# Mutations in a minibinder against an archaeal TrmB-domain protein

The target is an archaeal transcription regulator TrmB N-terminal domain-containing protein.

Target sequence: MEEDYKKEIEKLKEEIKELKKDREKESFLTETLRWLNIGDAKSKVYLYLLKKKRATAKEIIEEAGLYPTTVREVLTEMVKEGVLEREKLKIENAGRNPYVYNAVSPLEIIKKRITVLEKGVSELLSLDSPKEMKFKPPLIPVKIEIKISETKKKESPEK

Starting binder sequence: GDDERRELLRLLMEFLRQLREMLDEFADEVDEEEDGDNDFDELVEMVKRFREWVRKQLRQLMERFRRIRRRERES

Here is the predicted structure of the unmutated complex.
């Protein structure tokens, strides 16, 4: 009797420990996504899709705890930004075929943004000839620049 | 001047190339372990490793920037 309670308490303690680890992983990725200028609403959708692999807008609305209009807006924006991908289900119904969304890997998102920066820096370096300089976004987002500046402290190095 | 700016941009380009190469190495590790149920945990761990590596490289980049800026001011 008392031994059964002790076993149940230990099971609950292990469950709580695992839930805390999951929360820490999600918090870490949310912070990283802010580096990439991906806000809190987008992060919720992105993390859901990283775990579920594939989902329709309806499924995301049911689970995200966000208003349906918000979910649909961020999904459209995230596809445009290259953070999500989508494909149209080939189902004939009244109305339209729904999209299924999937998350692009965080490392691939970072790689795409680094490639854009490389192109911009390369254009700046080509200013030896009197060609017009163009340094075009998307750059590292403002939130990523703020966190990098905190580790850098370059603009306020004291002398 | 223009020489300082160009040298700083070359360092930034080198830094960006190193980041891209490291991301390719991490992506290869994920592809080798892309089996089943641990995809999310593996992604989290790999992003942690990448962020730590980036912090280290940024610190080194900052040091090189400071040396260039100081040298240019002294000339």
């Amino acid at each position: 009797m008392e031994e059964d309670y002790k076993k149940e308490i230990e099971k609950l303690k292990e469950e709580i420990k695992e839930l805390k680890k999951d929360r820490e992983k999600e918090s870490f990725l949310t912070e990283t996504l802010r580096w990439l200028n991906i806000g809190d609403a987008k992060s919720k959708v992105y993390l859901y899709l990283l775990k579920k692999k594939r989902a329709t807008a309806k499924e995301i609305i049911e689970e995200a705890g966000l208003y349906p209009t918000t979910v649909r807006e961020v999904l459209t924006e995230m596809v445009k930004e290259g953070v999500l991908e989508r494909e149209k289900l080939k189902i004939e119904n009244a109305g339209r075929n729904p999209y299924v969304y999937n998350a692009v890997s965080p490392l691939e998102i970072i790689k795409k943004r680094i490639t854009v920066l490389e192109k911009g820096v390369s254009e700046l370096l080509s200013l030896d000839s009197p060609k017009e300089m163009k340094f075009k976004p998307p750059l590292i987002p403002v939130k990523i620049e703020i966190k990098i500046s905190e580790t850098k402290k370059k603009e306020s190095p004291e002398k | 001047g223009d020489d300082e700016r160009r040298e700083l941009l070359r360092l930034l380009m080198e830094f960006l190339r190193q980041l891209r190469e490291m991301l390719d190495e991490f992506a290869d590790e994920v592809d080798e372990e892309e089996d089943g149920d641990n995809d999310f945990d593996e992604l989290v761990e790999m992003v942690k490793r990448f962020r730590e590596w980036v912090r280290k490289q940024l610190r080194q980049l900052m040091e090189r920037f400071r040396r260039i800026r100081r040298r240019e001011r002294e000339s």

All structures and changes in binding described here come from computation, and none has been measured.

## 1. R20L+R66K

With R20L+R66K, computed binding falls far below that of the starting design. In the binder's first helix, R20 lies against target K111 and forms a salt bridge with target E118, whereas R66 in the second helix makes no lasting contact. Leucine cannot pair with a carboxylate, so the lost bridge is a plausible cause, although the mutant cannot be placed reliably on the target. The starting design remains the incumbent, the best design so far.

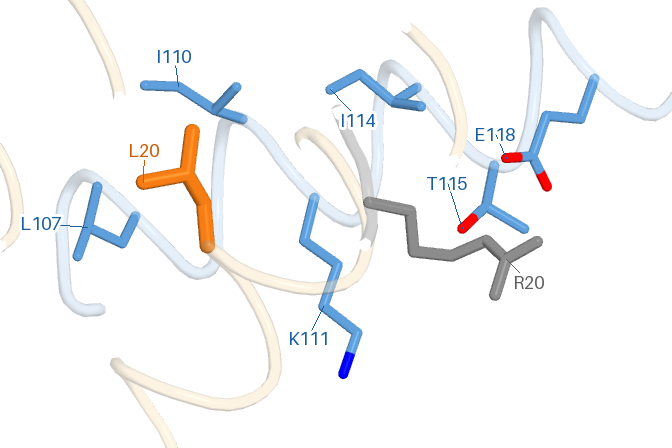
R20L near target K111, I114 and E118, with the mutant laid onto the earlier pose, the old side chain gray, the new one orange and target residues blue. These views use one predicted model apiece and draw its polar contacts as dashes; the text follows the consensus of the predictions, so the two can differ.

## 2. D2R+V44Y

The D2R+V44Y mutant is expected to be a stronger binder and becomes the incumbent. In the second helix, Y44 meets the same target residues as valine did, K25, F28 and L29, but its ring probably covers more of this largely nonpolar patch. R2 adds a marginal contact with target D128, where aspartate had none and would carry the same charge. Binder V54 also gains target I140, while binder F40 loses target K25. Either mutation could contribute.

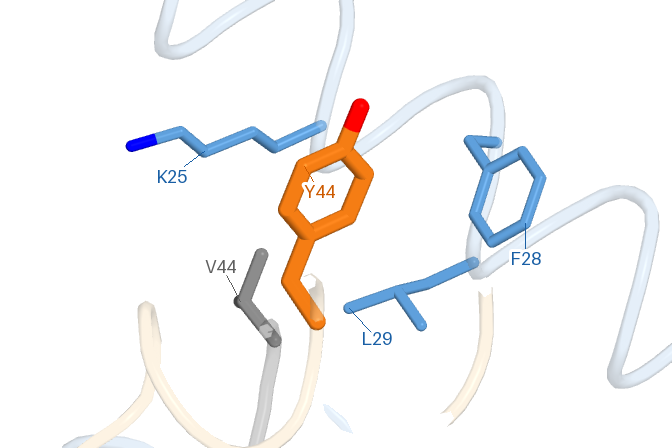
V44Y beside target K25, F28 and L29.

## 3. F40I+F50M

F40I+F50M sends computed binding sharply down and is discarded. Both mutations remove aromatic rings from the second helix. F40 contacts target L29, L50 and K51, and isoleucine no longer reaches L29. F50 contacts target I110 and L139, and methionine keeps only I110. The binder also settles in a different position. Reduced hydrophobic packing is a likely explanation, though the share due to each site is unknown.

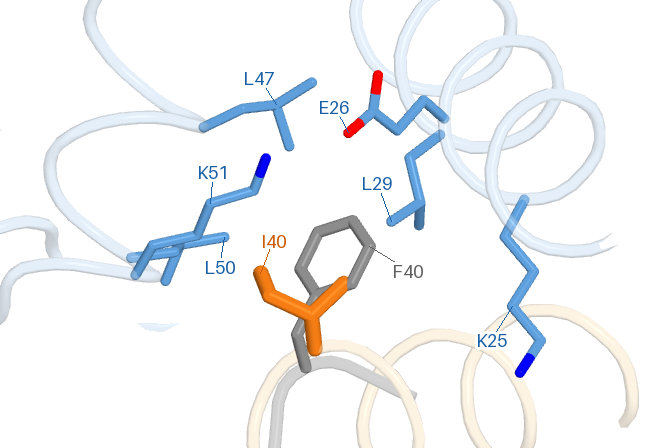
F40I among target L29, L50 and K51.

## 4. F40Y+R51V

For F40Y+R51V, the prediction is weaker binding, so the incumbent stands. Tyrosine preserves the contacts of F40 with target L29, L50 and K51. Binder R51, further along the second helix, forms a salt bridge with target E31 and a hydrogen bond with T32, and touches F28 and L139; valine retains only F28. Losing these polar interactions is the more evident explanation, but a cost from the tyrosine hydroxyl cannot be excluded.

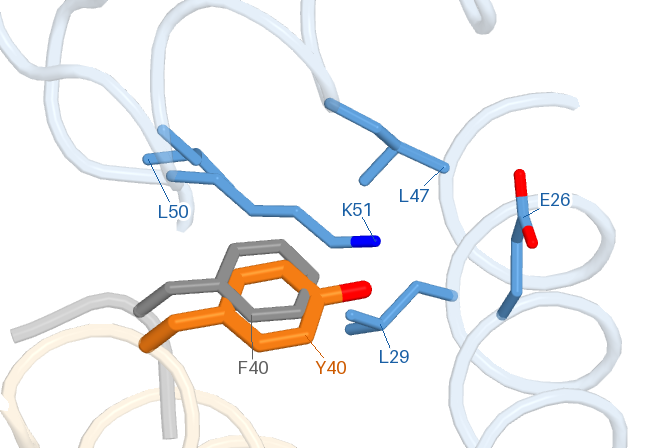
F40Y near target L29, L50 and K51, with the old binder laid onto the new pose.

## 5. R51H+M62A

The R51H+M62A mutant is expected to be a much weaker binder and is not kept. Histidine, shorter than arginine and usually uncharged, stays against target F28 but loses E31, T32 and L139. Alanine at binder position 62 gives up the methionine's contact with target I144, and the binder moves. The result again suggests that position 51 needs length and positive charge, although M62A may add to the loss.

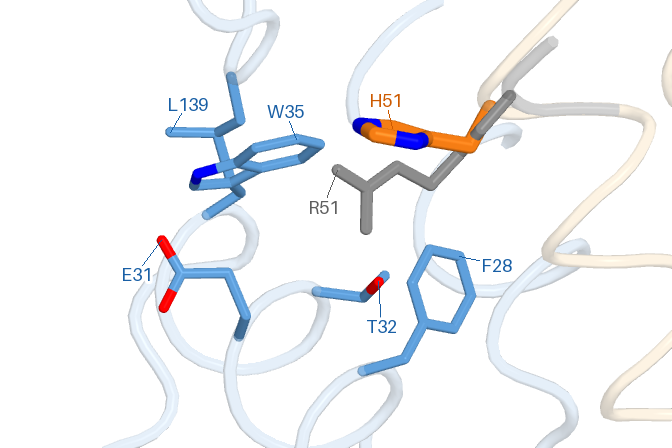
R51H beside target F28, E31, T32 and L139.

## 6. F26M+A27I+R64Q

Computed binding goes up with F26M+A27I+R64Q, and this mutant replaces the incumbent. In the first helix, A27 only grazes target L107, whereas isoleucine rests against both L107 and E108. Binder position 26 stays in marginal contact with L107, and position 64 stays off the interface. The added nonpolar bulk of I27 is the most visible gain, but it is not tested alone. The binder also repositions, and its F50 and R51 lose contact with target L139.

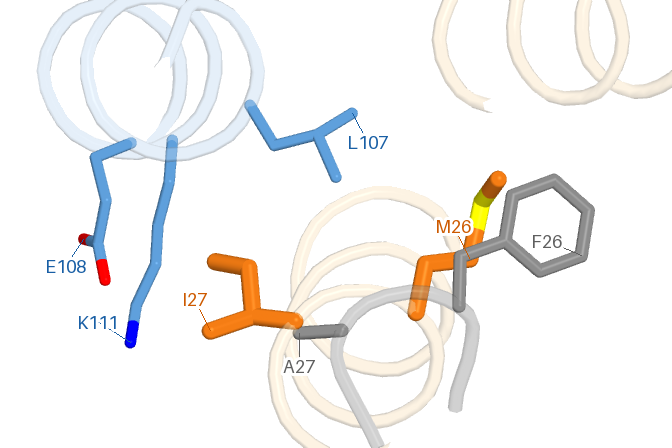
A27I and F26M near target L107, E108 and K111.

## 7. L9K+L23F+V47L

L9K+L23F+V47L produces a large drop in computed binding and is rejected. All three mutations alter hydrophobic contacts: binder L9 with target V121, L124 and L125; binder L23 with target L107, I110 and K111; and binder V47 with target F28, L29 and P106. A charge at the first site or extra bulk at the others could disturb packing. The mutant has no dependable modelled placement, so these possibilities cannot be separated.

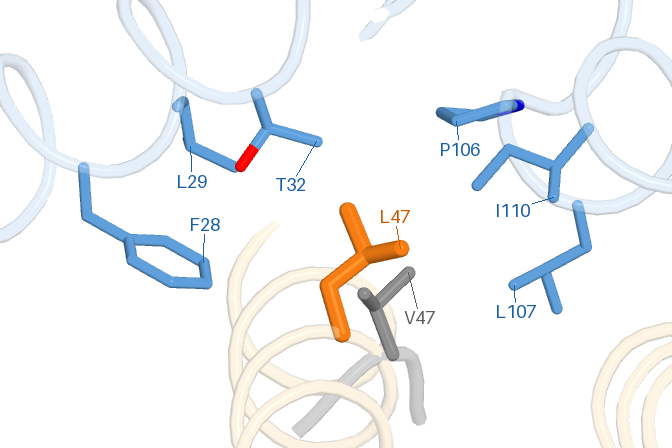
V47L near target F28, L29 and P106.

## 8. V47L+R73A

With V47L+R73A, the design is expected to be a weaker binder, and the incumbent is retained. Leucine keeps target F28 and P106 but loses L29. As the binder moves, its Y44 also loses L29 and its R51 loses the salt bridge to target E31. Binder position 73 makes no persistent contact in either form, which points to V47L: the longer side chain probably fits this site less well than valine.

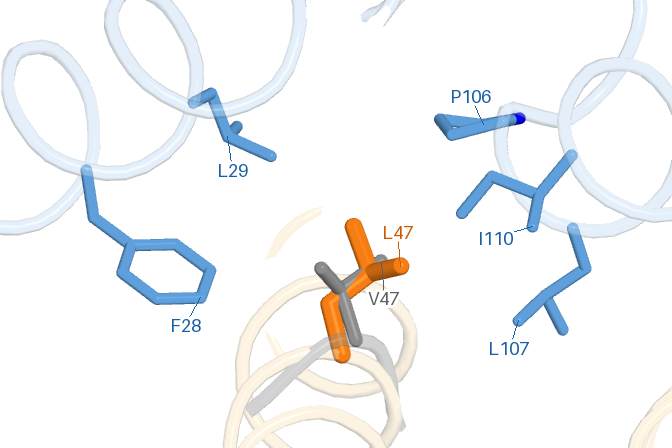
V47L among target F28, L29 and P106, with the old binder laid onto the new pose.

## 9. R5M+M13K+R73K

R5M+M13K+R73K leaves computed binding essentially unchanged and is not carried forward. In the first helix, M13 lies against target E118, V121 and S122; lysine instead hydrogen-bonds to S122 and touches L125. Binder position 5 loses a faint contact with target E132, and position 73 remains uninvolved. Position 13 appears to tolerate a long charged side chain, perhaps because the new interactions offset the lost packing.

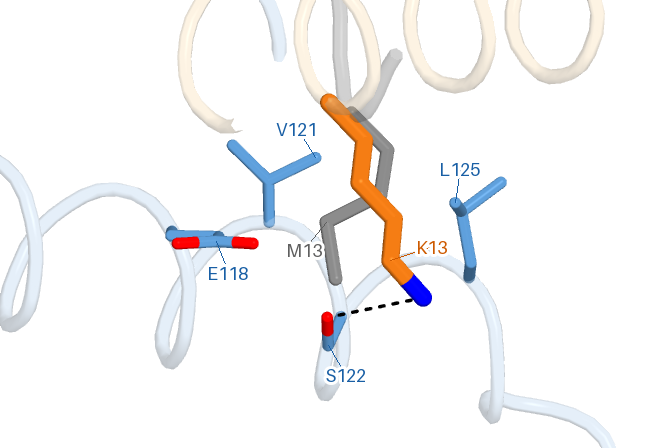
M13K beside target E118, V121, S122 and L125.

## 10. R10M+L12F+L58G

The R10M+L12F+L58G mutant is expected to bind about as well as the incumbent, which stays in place. Despite some movement of the binder, M10 touches target L125 as arginine did, and F12 touches target V121 as leucine did. Binder position 58 has no stable contact before or after. The charge of R10 therefore seems dispensable, and the larger ring at position 12 finds no additional partner.

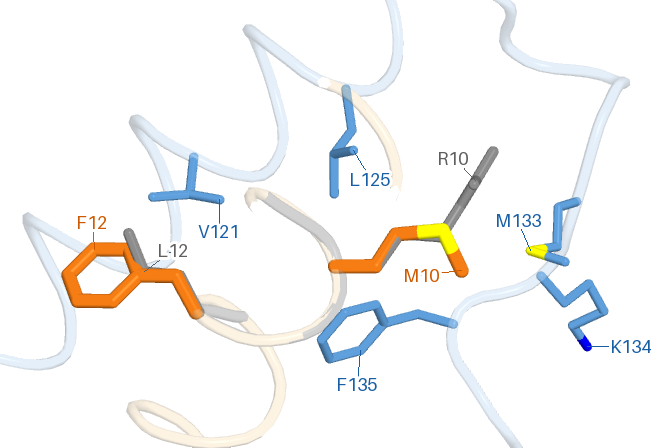
R10M and L12F near target V121 and L125, with the old binder laid onto the new pose.

## 11. R6K+D41E+Y44E

Under R6K+D41E+Y44E, computed binding goes down steeply, and the mutant is dropped. Binder E44 keeps only target L29, losing the tyrosine's contacts with K25 and F28. Binder E41 loses the aspartate's salt bridge to target K25, though it also escapes the like charge of target D22. K6 makes closer contact with target D128, but the binder moves and the bridge from its R51 to target E31 breaks. A carboxylate on the nonpolar patch at position 44 is probably part of the cost.

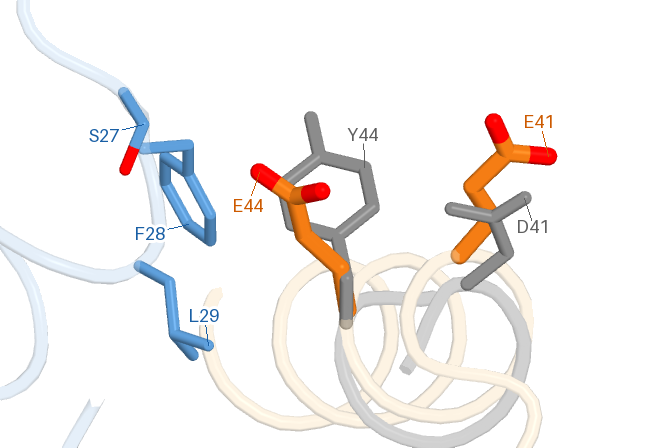
Y44E and D41E near target S27, F28 and L29, with the old binder laid onto the new pose.

## 12. V30L+K48Y

V30L+K48Y makes no appreciable difference to computed binding, so neither mutation is adopted. Leucine at binder position 30, like valine, only brushes target L107. In the second helix, Y48 lies against target F28, as K48 did. Both side chains grow without reaching new partners, which suggests that bulk at these sites adds little.

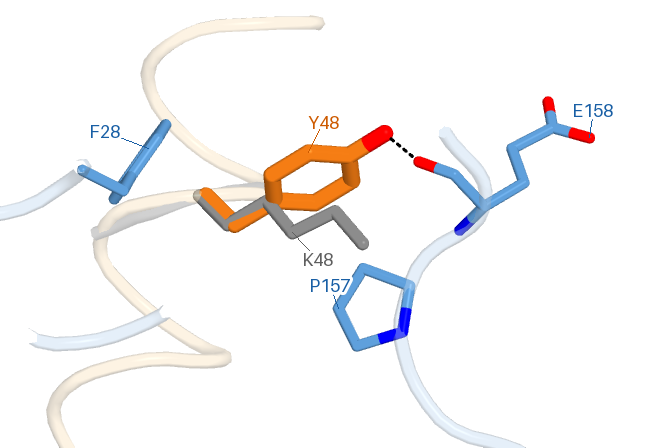
K48Y with target F28, P157 and E158, with the old binder laid onto the new pose.

## 13. M26Y+R51Q+R73M

The M26Y+R51Q+R73M mutant is predicted to bind far more weakly, and the incumbent holds. Glutamine keeps target F28 but makes neither the salt bridge with E31 nor the hydrogen bond with T32. Binder Y26 remains marginal to target L107, position 73 stays out of contact, and binder F50 loses target I110 as the complex rearranges. A neutral polar group seems unable to replace R51, although the ring at position 26 may also contribute.

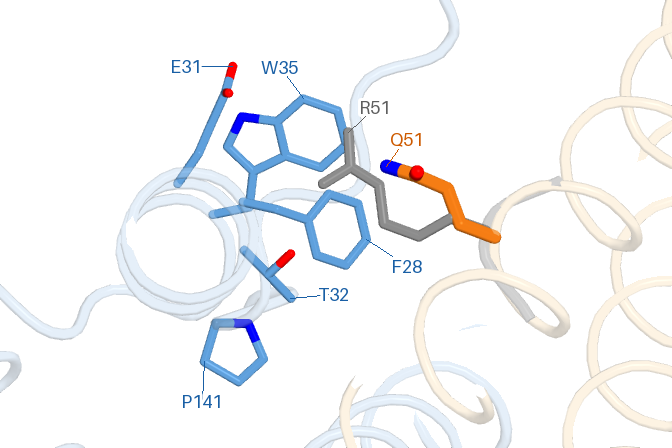
R51Q beside target F28, E31 and T32.

## 14. F15W+Y44R+V47T

Computed binding goes down substantially with F15W+Y44R+V47T, which is set aside. Threonine at binder position 47 contacts target T32 in place of valine's F28, L29 and P106. Binder R44 still reaches target K25, F28 and L29, but brings a positive charge next to the lysine. Position 15 stays off the interface, and the binder changes position. Making two central side chains more polar plausibly weakens the hydrophobic packing of the second helix.

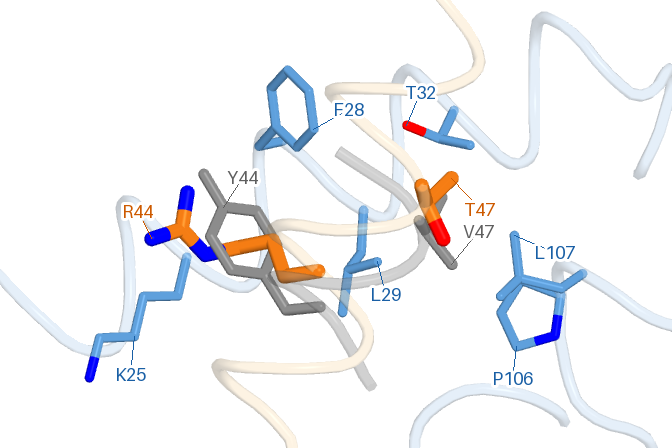
V47T and Y44R among target K25, F28, L29, T32 and P106.

## 15. R5N+F40T

R5N+F40T is expected to give a much weaker binder and is not retained. In the incumbent, F40 contacts target K25, E26, L29, L50 and K51; the small, polar threonine only grazes K51. The binder moves, and its R51 loses the bridge to target E31. N5 forfeits just a faint contact with target E132, also absent from mutant 9 without a net penalty, so the missing phenyl ring is the likely cause.

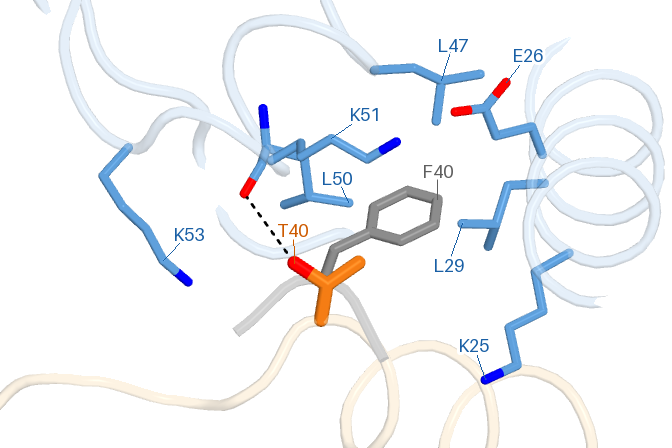
F40T among target K25, E26, L29, L50 and K51.

## 16. R17K+L23I

With R17K+L23I, computed binding holds roughly level, and the incumbent is unchanged. Binder K17 has the same marginal contact with target E118 as arginine, and binder I23 preserves leucine's contacts with target L107, I110 and K111. Nearby contacts rearrange: binder L16, for example, trades target I114 for V121. Position 23 appears to accept either of these similarly sized aliphatic residues.

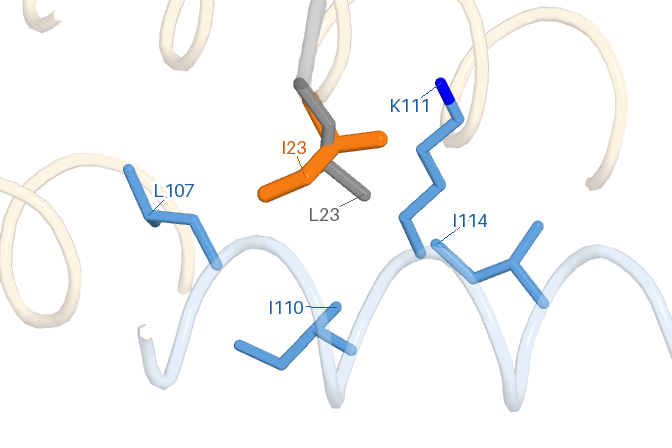
L23I beside target L107, I110, K111 and I114.

## 17. L9M+M26W

The L9M+M26W mutant shows a large fall in computed binding and is discarded. Binder M9 keeps leucine's contacts with target V121, L124 and L125, and binder W26, like methionine, scarcely reaches target L107. The binder repositions and its M13 loses target S122, while a few other contacts form. These contacts do not explain the size of the fall, and neither mutation can be singled out.

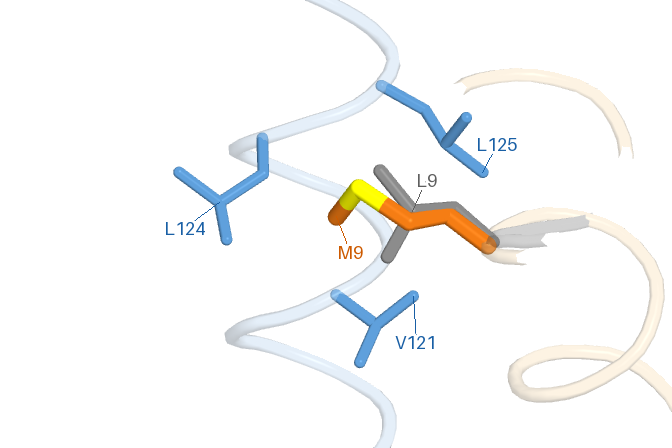
L9M near target V121, L124 and L125, with the old binder laid onto the new pose.

## Final design and what the target favors

The best design overall is mutant 6, which carries D2R+F26M+A27I+V44Y+R64Q. It is expected to be a much stronger binder than the starting design, and its interface is modelled with confidence.

Final binder sequence: GRDERRELLRLLMEFLRQLREMLDEMIDEVDEEEDGDNDFDELYEMVKRFREWVRKQLRQLMEQFRRIRRRERES

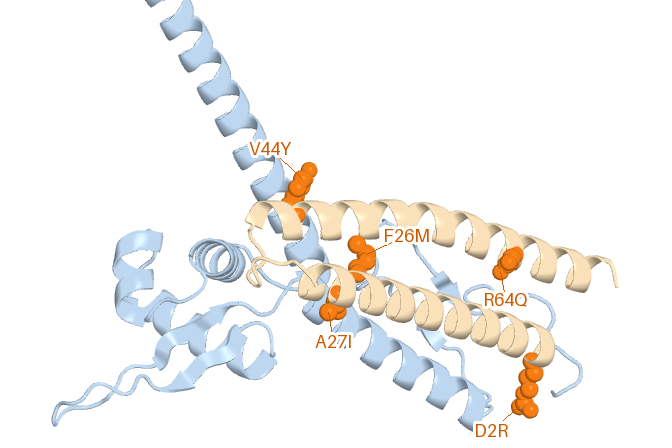
The final complex, with the target pale blue, the binder pale orange and side chains that differ from the start shown as orange spheres.

The predictions favor a hydrophobic face on the binder's second helix, flanked by matched charges. They prefer phenylalanine at position 40 against target L29, L50 and K51, tyrosine at 44 over target K25, F28 and L29, and compact, nonpolar valine at 47. Position 51 appears to need arginine to reach target E31 and T32, since computed binding falls in every mutant that replaces it.

On the first helix, the predictions favor leucine at 9 against target V121, L124 and L125, leucine or isoleucine at 23, and isoleucine at 27 beside target L107. The salt bridge from binder R20 to target E118 also appears worth keeping. Binder positions 10, 12, 13, 17, 30 and 48 tolerate the substitutions tried, with no predicted gain.

The predictions argue against smaller side chains at 40, charged ones at 44, larger or polar ones at 47, and shorter, neutral ones at 51, and more tentatively against tyrosine or tryptophan at 26. Because every mutant combines several mutations, each of these preferences is an inference.